Tuning a nanobody against a Knr4/Smi1-like domain-containing protein

The starting design is a 112-residue nanobody, modelled with its three CDR loops and part of its framework against a short helix and neighboring loops of a Knr4/Smi1-like domain-containing protein.

Target: MELTNDLYQLLKETNGIEGEYGDFIWSASKIKTENMNMRNIADFKDLYMPFDCLLFFADGGDGDLFGYSILNGIVQRDDIYVWNHENDSRTWVAPSLEIFMEWWKSGKITI

Starting nanobody: EVQLVESGGGLVQAGGSLRLSCVASGIGANLGLMAWYRQPPGNERDWVATIVRKGTSYADSVKGRFTVSRDNAKNTLYLQMNSLEPEDTATYYCWDFARRIWGQGTLVTVSS

Predicted complex (target, then binder):
Amino acid sequence: MELTNDLYQLLKETNGIEGEYGDFIWSASKIKTENMNMRNIADFKDLYMPFDCLLFFADGGDGDLFGYSILNGIVQRDDIYVWNHENDSRTWVAPSLEIFMEWWKSGKITI
Amino acid sequence: EVQLVESGGGLVQAGGSLRLSCVASGIGANLGLMAWYRQPPGNERDWVATIVRKGTSYADSVKGRFTVSRDNAKNTLYLQMNSLEPEDTATYYCWDFARRIWGQGTLVTVSS
Repeated sequence: MELTNDLYQLLKETNGIEGEYGDFIWSASKIKTENMNMRNIADFKDLYMPFDCLLFFADGGDGDLFGYSILNGIVQRDDIYVWNHENDSRTWVAPSLEIFMEWWKSGKITI
Repeated sequence: EVQLVESGGGLVQAGGSLRLSCVASGIGANLGLMAWYRQPPGNERDWVATIVRKGTSYADSVKGRFTVSRDNAKNTLYLQMNSLEPEDTATYYCWDFARRIWGQGTLVTVSS
């Protein structure tokens, strides 16, 4: 699974960013593990639509996850979406990683 | 921080029933997606059941015999286990998806 250039560069520099209650931006290894878990764990298949459309990379701290959209097996856009674990919605939240981080820090993104 | 504490395990004869509880406590304790797993002696941890606001899901091996539920006012997750079989013998753990934390487990032993 390929990362966006922006995320790849961030992970080269810091390899993750901690938030208030644990990891916010995941390390490269955690991104791989968490996405494999979300796609392959049978315990989600009766509850949620498939996750093939999202590459998760960040944790909102409440169970909600942030990700890039995937089309034809790859990330083609910089837009960031949030998956809501309580209702399975997949909602646009930011146009890029840099803007996402700014809006998260300032509290403009609420989840 | 949030802690999970399971209780209700014990020794029961095949065909019997047990009710497990998992109490979530601490600052920020809220029940979102919660799950039960079990670890049979000498084996890996296996998924049992999941509950989230929109619904529940069960492993095939327990479907129809086990029921997961929760009481949000008490921050407590339950697992009602009926028609127990010796192969249900395991340490049962609750799992909080949001916080990636496990409880300490409660042992269930089903005798034939």

Numbering runs sequentially along each chain, without an antibody scheme. The target's helix presents Asp43 to the nanobody's framework, Phe44 to CDR1 and CDR3, and Leu47 to CDR2, while binder arginines pair with acidic residues nearby. All structures and binding changes here come from computational prediction, not measurement. Every mutation is in the nanobody, and each design is compared with the working design, the best so far.

The first design changes Ser57 to Ala in CDR2, where the serine hydrogen bonds to target Asp46 and rests against Leu47. Computed binding holds about level, so the mutation is not kept. Alanine retains the Leu47 contact, and the lost bond may be dispensable or offset by small shifts around target Asp43.

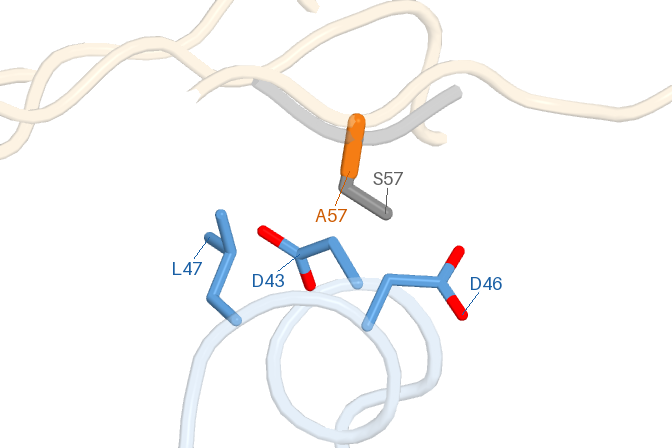
Ser57 to Ala near Asp43, Asp46 and Leu47, with the old side chain gray, the new one orange and target residues blue. Each close-up shows one of several predicted models, with close polar atoms joined by dashes; the text goes by what most predictions agree on, which may be fewer bonds.

Next come Leu33 to Phe and Arg100 to Lys. The CDR1 leucine touches target Phe44 and Tyr48, and the CDR3 arginine forms salt bridges with Glu34 and Asp59. This is a better predicted binder and becomes the working design. Phe33 meets target Phe44, Gly63 and His85, while Lys100 keeps only the Asp59 bridge. The ring may fill this partly aromatic patch better, though neither mutation is tested alone.

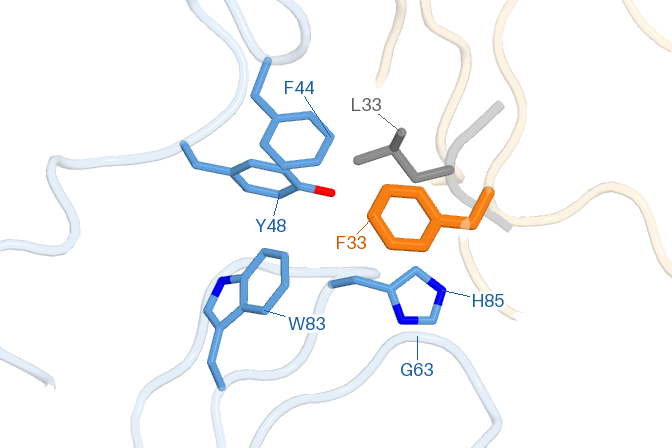
Leu33 to Phe, with target Phe44, Tyr48, Gly63, Trp83 and His85.

Another design combines Gly32 to Leu, Thr50 to Val and Tyr58 to Trp. Gly32 grazes target His85, Tyr58 grazes Lys45, and Thr50 touches Leu47 and hydrogen bonds to the Asp43 backbone. Computed binding goes down sharply. Leu32 and Trp58 stay peripheral, while Val50 contacts target Asp43, Phe44 and Leu47 but cannot make the bond. That loss could matter, as could replacing a flexible glycine.

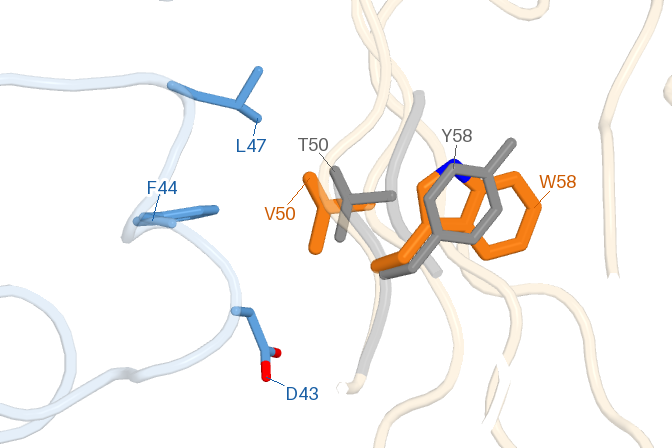
Thr50 to Val and Tyr58 to Trp, with target Asp43, Phe44 and Leu47.

Val52 to Leu enlarges a CDR2 side chain that lies against target Leu47. This is expected to hurt a great deal, and the model no longer places the nanobody reliably. Both residues are hydrophobic, so the likely issue is a close fit to valine's compact shape.

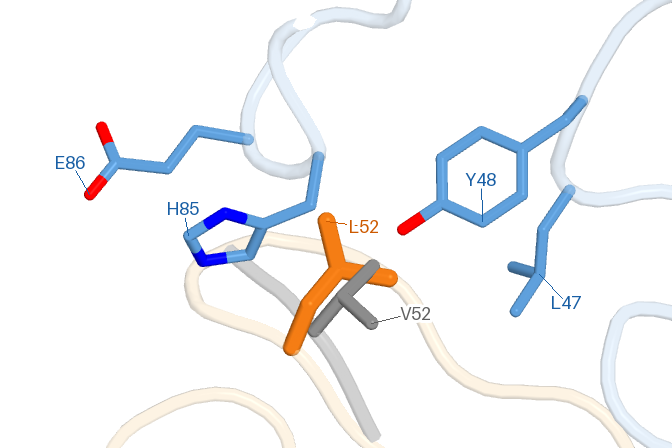
Val52 to Leu overlaid on the earlier pose, with target Leu47, Tyr48, His85 and Glu86.

Phe33 to His, Val52 to Trp and Arg53 to Asn alter the ring beside target Phe44, the Leu47 contact and a salt bridge to Glu86, respectively. The result is a much poorer predicted binder with an uncertain placement. Tryptophan probably fits badly where even leucine does, but the added polarity at 33 and lost charge at 53 may contribute.

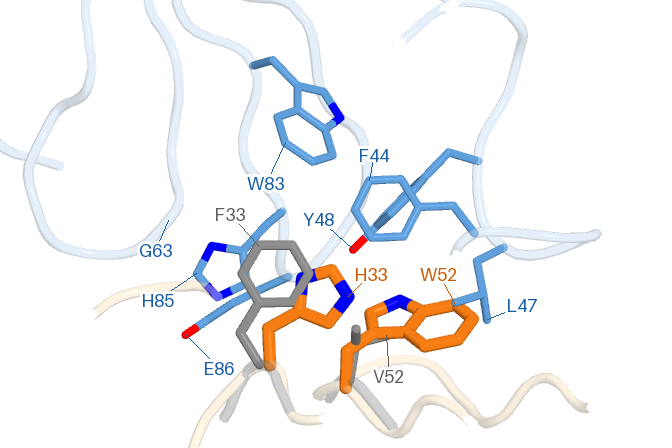
Phe33 to His and Val52 to Trp on the earlier pose, with target Phe44, Leu47, Tyr48 and His85.

The next design carries Tyr58 to Phe, Phe97 to Met and Ala98 to Ser. Tyr58 brushes target Lys45, while in CDR3 Phe97 touches Phe44 and Ala98 touches Asp62. Computed binding drops steeply, leaving no dependable complex to inspect. Trading a rigid ring for flexible methionine beside target Phe44 is one plausible cause.

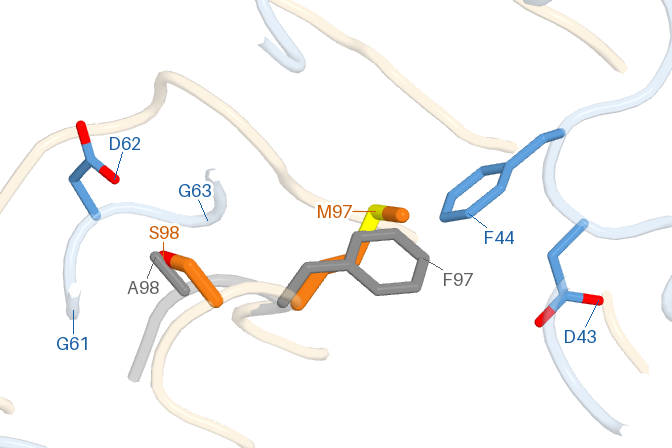
Phe97 to Met and Ala98 to Ser on the earlier pose, with target Asp43, Phe44 and Asp62.

Val52 to Tyr, Arg53 to His and Phe97 to Val replace the residues facing target Leu47, Glu86 and Phe44, in that order. Together they are expected to hurt badly, and the binding mode becomes unclear. Crowding at 52, a mostly neutral histidine at 53 and a shorter reach at 97 could each be responsible.

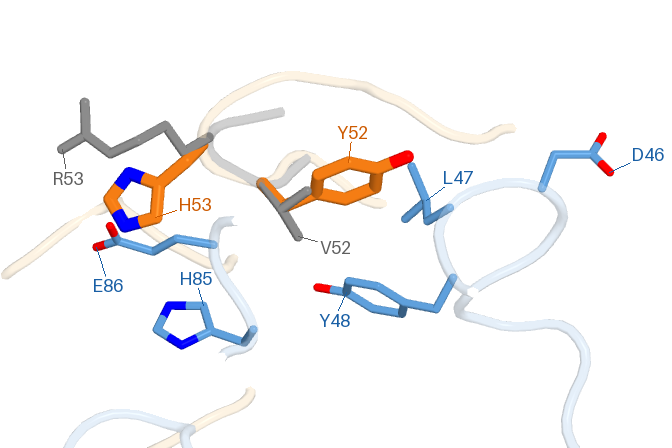
Val52 to Tyr and Arg53 to His on the earlier pose, with target Leu47, Tyr48 and Glu86.

Arg99 to Lys changes a CDR3 residue lying against target Tyr21. Computed binding hardly moves, and the working design stays as it is. Lysine touches the same tyrosine, suggesting either long, positive side chain serves here.

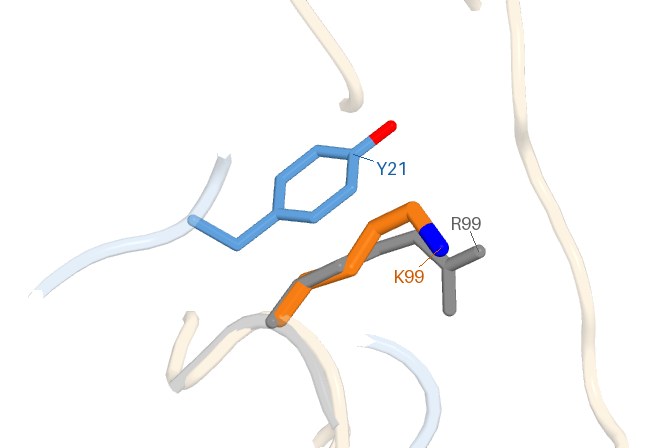
Arg99 to Lys beside target Tyr21.

Then come Phe33 to Met, Lys54 to Arg and Tyr58 to Gly. Phe33 contacts target Phe44, Gly63 and His85, Lys54 hydrogen bonds to the Leu47 backbone, and Tyr58 skims Lys45. This is a far poorer predicted binder, without a trustworthy pose. Losing the ring at 33 may loosen the fit, and glycine may destabilize the strand leaving CDR2.

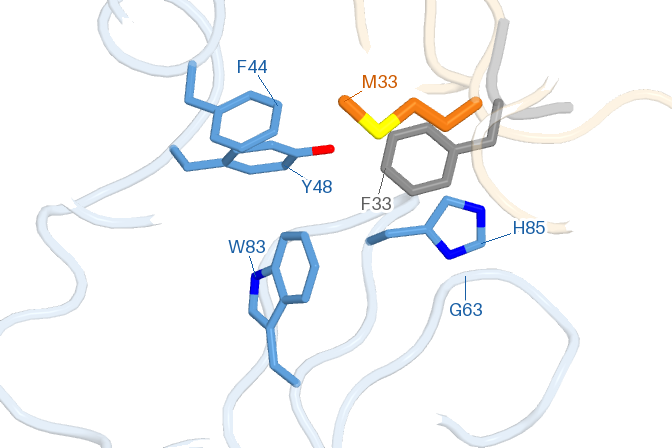
Phe33 to Met, with target Phe44, Tyr48, Gly63, Trp83 and His85.

Phe97 to Tyr adds a hydroxyl to the CDR3 ring that touches target Phe44. Computed binding goes up, making this the working design. Tyr97 keeps Phe44 and now also touches and hydrogen bonds to target Asp43, probably because the hydroxyl supplies a donor within reach of that acid. Elsewhere, framework Lys63 gains a salt bridge to target Asp46, and binder Thr50 loses its backbone bond to Asp43.

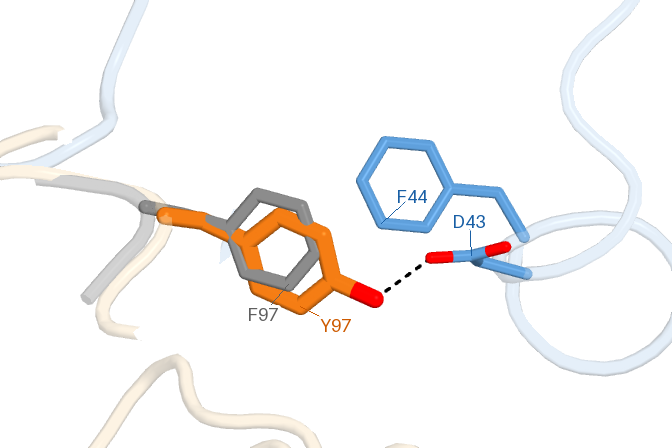
Phe97 to Tyr, with target Asp43 and Phe44.

Leu31 to Gly, Tyr97 to Phe and Arg99 to Ser follow. Only Tyr97, at target Asp43 and Phe44, has steady contacts in the working design. Computed binding falls a long way, and the model cannot settle on a placement. The missing hydroxyl is a suspect, though the other mutations could alter loop shape.

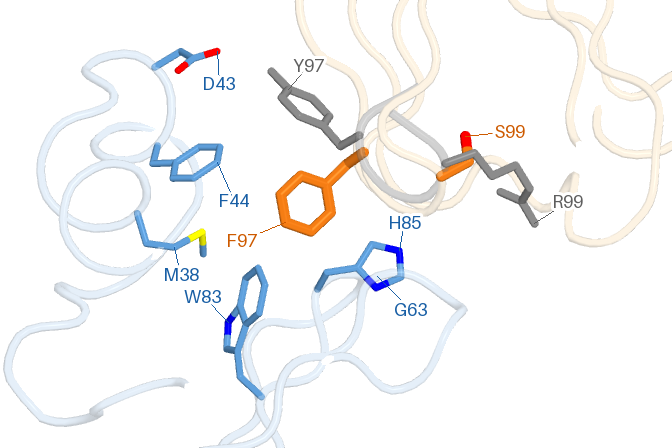
Tyr97 to Phe and Arg99 to Ser, with target residues including Asp43, Phe44 and Trp83.

Gly32 to Arg puts a long side chain where glycine grazes target His85, and Tyr97 to Met replaces the ring at Asp43 and Phe44. The pair is expected to hurt greatly, and no reliable pose emerges. Methionine offers neither ring nor hydroxyl, and arginine may strain CDR1.

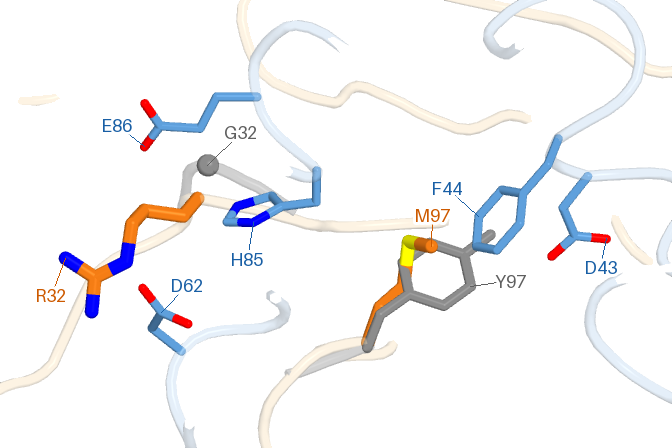
Gly32 to Arg and Tyr97 to Met on the earlier pose, with target Asp43, Phe44 and His85.

Another design makes Lys54 to Arg, Tyr97 to Phe and Lys100 to Arg. Lys54 meets target Asn87 and the Leu47 backbone, Tyr97 bonds to Asp43, and Lys100 pairs with Asp59. It is a much poorer predicted binder whose position is unresolved. Charge is conserved, which points toward the lost hydroxyl or arginine's bulkier tip.

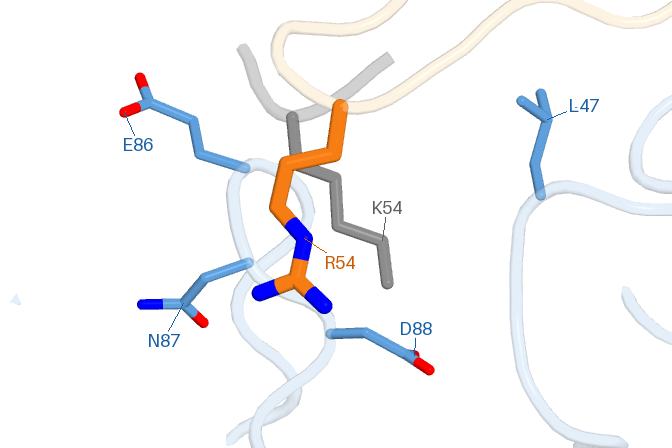
Lys54 to Arg, with target Leu47, Glu86, Asn87 and Asp88.

Phe33 to Tyr, Val52 to Leu and Tyr97 to Phe change both rings beside target Phe44 along with the contact to Leu47. Computed binding goes far down, again without a credible complex. Leu52 alone already carries a large predicted penalty, so this says little about Tyr33.

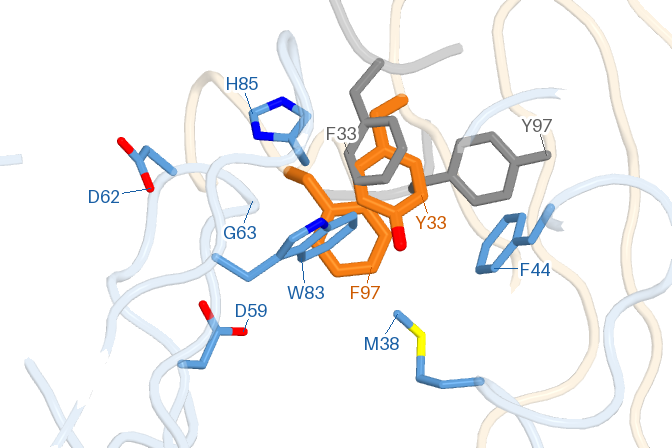
Phe33 to Tyr and Tyr97 to Phe, with target residues including Phe44, Gly63, Trp83 and His85.

Phe33 to Tyr also appears with Val52 to Thr and Thr56 to Ser. Phe33 sits against target Phe44, Gly63 and His85, Val52 against Leu47, and Thr56 at that leucine's fringe. These are expected to hurt severely, and the pose is uncertain. Threonine matches valine's size, so the trouble may be new hydroxyls at 33 or 52 facing nonpolar surface.

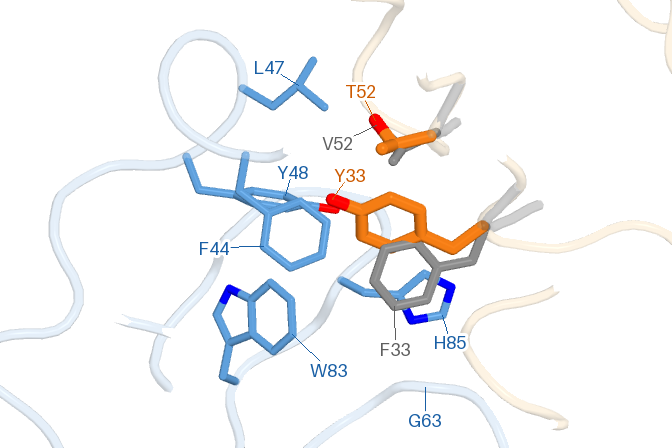
Phe33 to Tyr and Val52 to Thr on the earlier pose, with target Phe44, Leu47, Tyr48 and His85.

Next are Arg53 to Lys, Ser57 to Ala and Arg99 to Lys. Arg53 pairs with target Glu86, Ser57 touches Leu47, and Arg99 has no steady partner. This gives a better predicted binder, and all three are carried forward. Lys53 keeps the salt bridge, Ala57 keeps Leu47, and Lys99 brushes target Tyr21 and Gly61. Such similar contacts do not explain the gain. Ala57 and Lys99 were each about neutral in earlier backgrounds, but Lys53 is never tested alone.

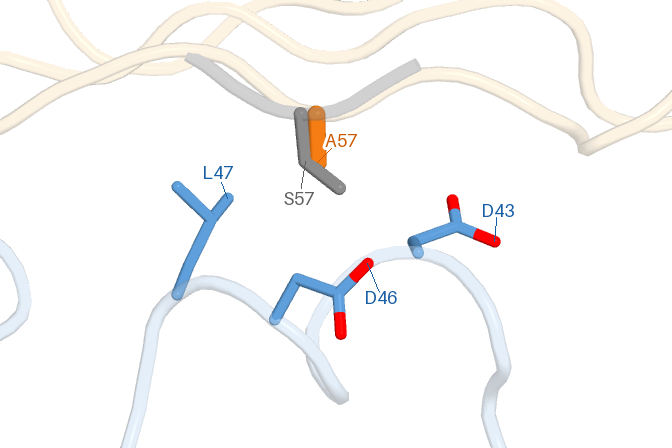
Ser57 to Ala, with target Asp43, Asp46 and Leu47.

Tyr97 to Phe, by itself, removes the hydroxyl from the residue that bonds to target Asp43 and touches Phe44. Computed binding goes down sharply. Phe97 still meets Phe44 but loses Asp43 entirely. This suggests that the hydrogen bond matters, and that its loss contributed to the earlier combinations containing this mutation.

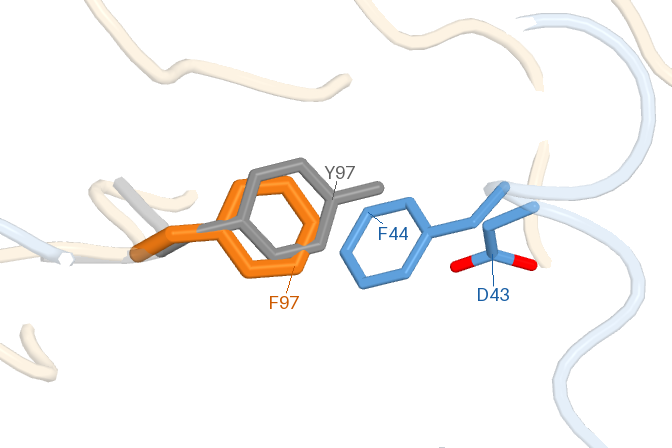
Tyr97 to Phe, with target Asp43 and Phe44.

The best design overall therefore carries Phe33, Lys53, Ala57, Tyr97, Lys99 and Lys100. It is a far better predicted binder than the start, with a confidently modelled interface.

Final nanobody: EVQLVESGGGLVQAGGSLRLSCVASGIGANLGFMAWYRQPPGNERDWVATIVKKGTAYADSVKGRFTVSRDNAKNTLYLQMNSLEPEDTATYYCWDYAKKIWGQGTLVTVSS

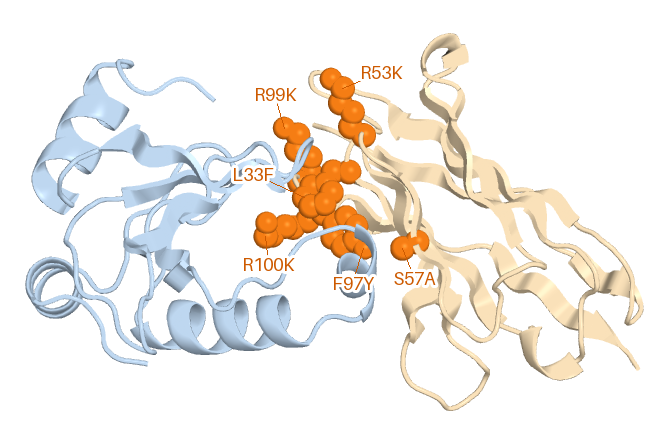
The final complex, with the target pale blue, the nanobody pale orange and side chains that differ from the start as orange spheres.

For this target, the predictions favor a close hold on the helix bearing Asp43, Phe44 and Leu47. The clearest preference is tyrosine at binder position 97, offering a ring to Phe44 and a hydroxyl to Asp43, which framework Tyr37 also bonds. Phenylalanine at 33 appears to suit the patch formed by target Phe44, Gly63, Trp83 and His85. Target Leu47 is covered by small binder side chains, Thr50, Val52 and Ala57, with Lys54 bonding to its backbone. Around that core, binder lysines at 53, 63 and 100 pair with target Glu86, Asp46 and Asp59.

The predictions argue most directly against enlarging Val52 or removing the Tyr97 hydroxyl. Replacing Gly32 or Phe33, making position 52 polar, dropping the charge at 53 and putting arginine at 54 also look unfavorable, but that evidence comes only from combined mutations.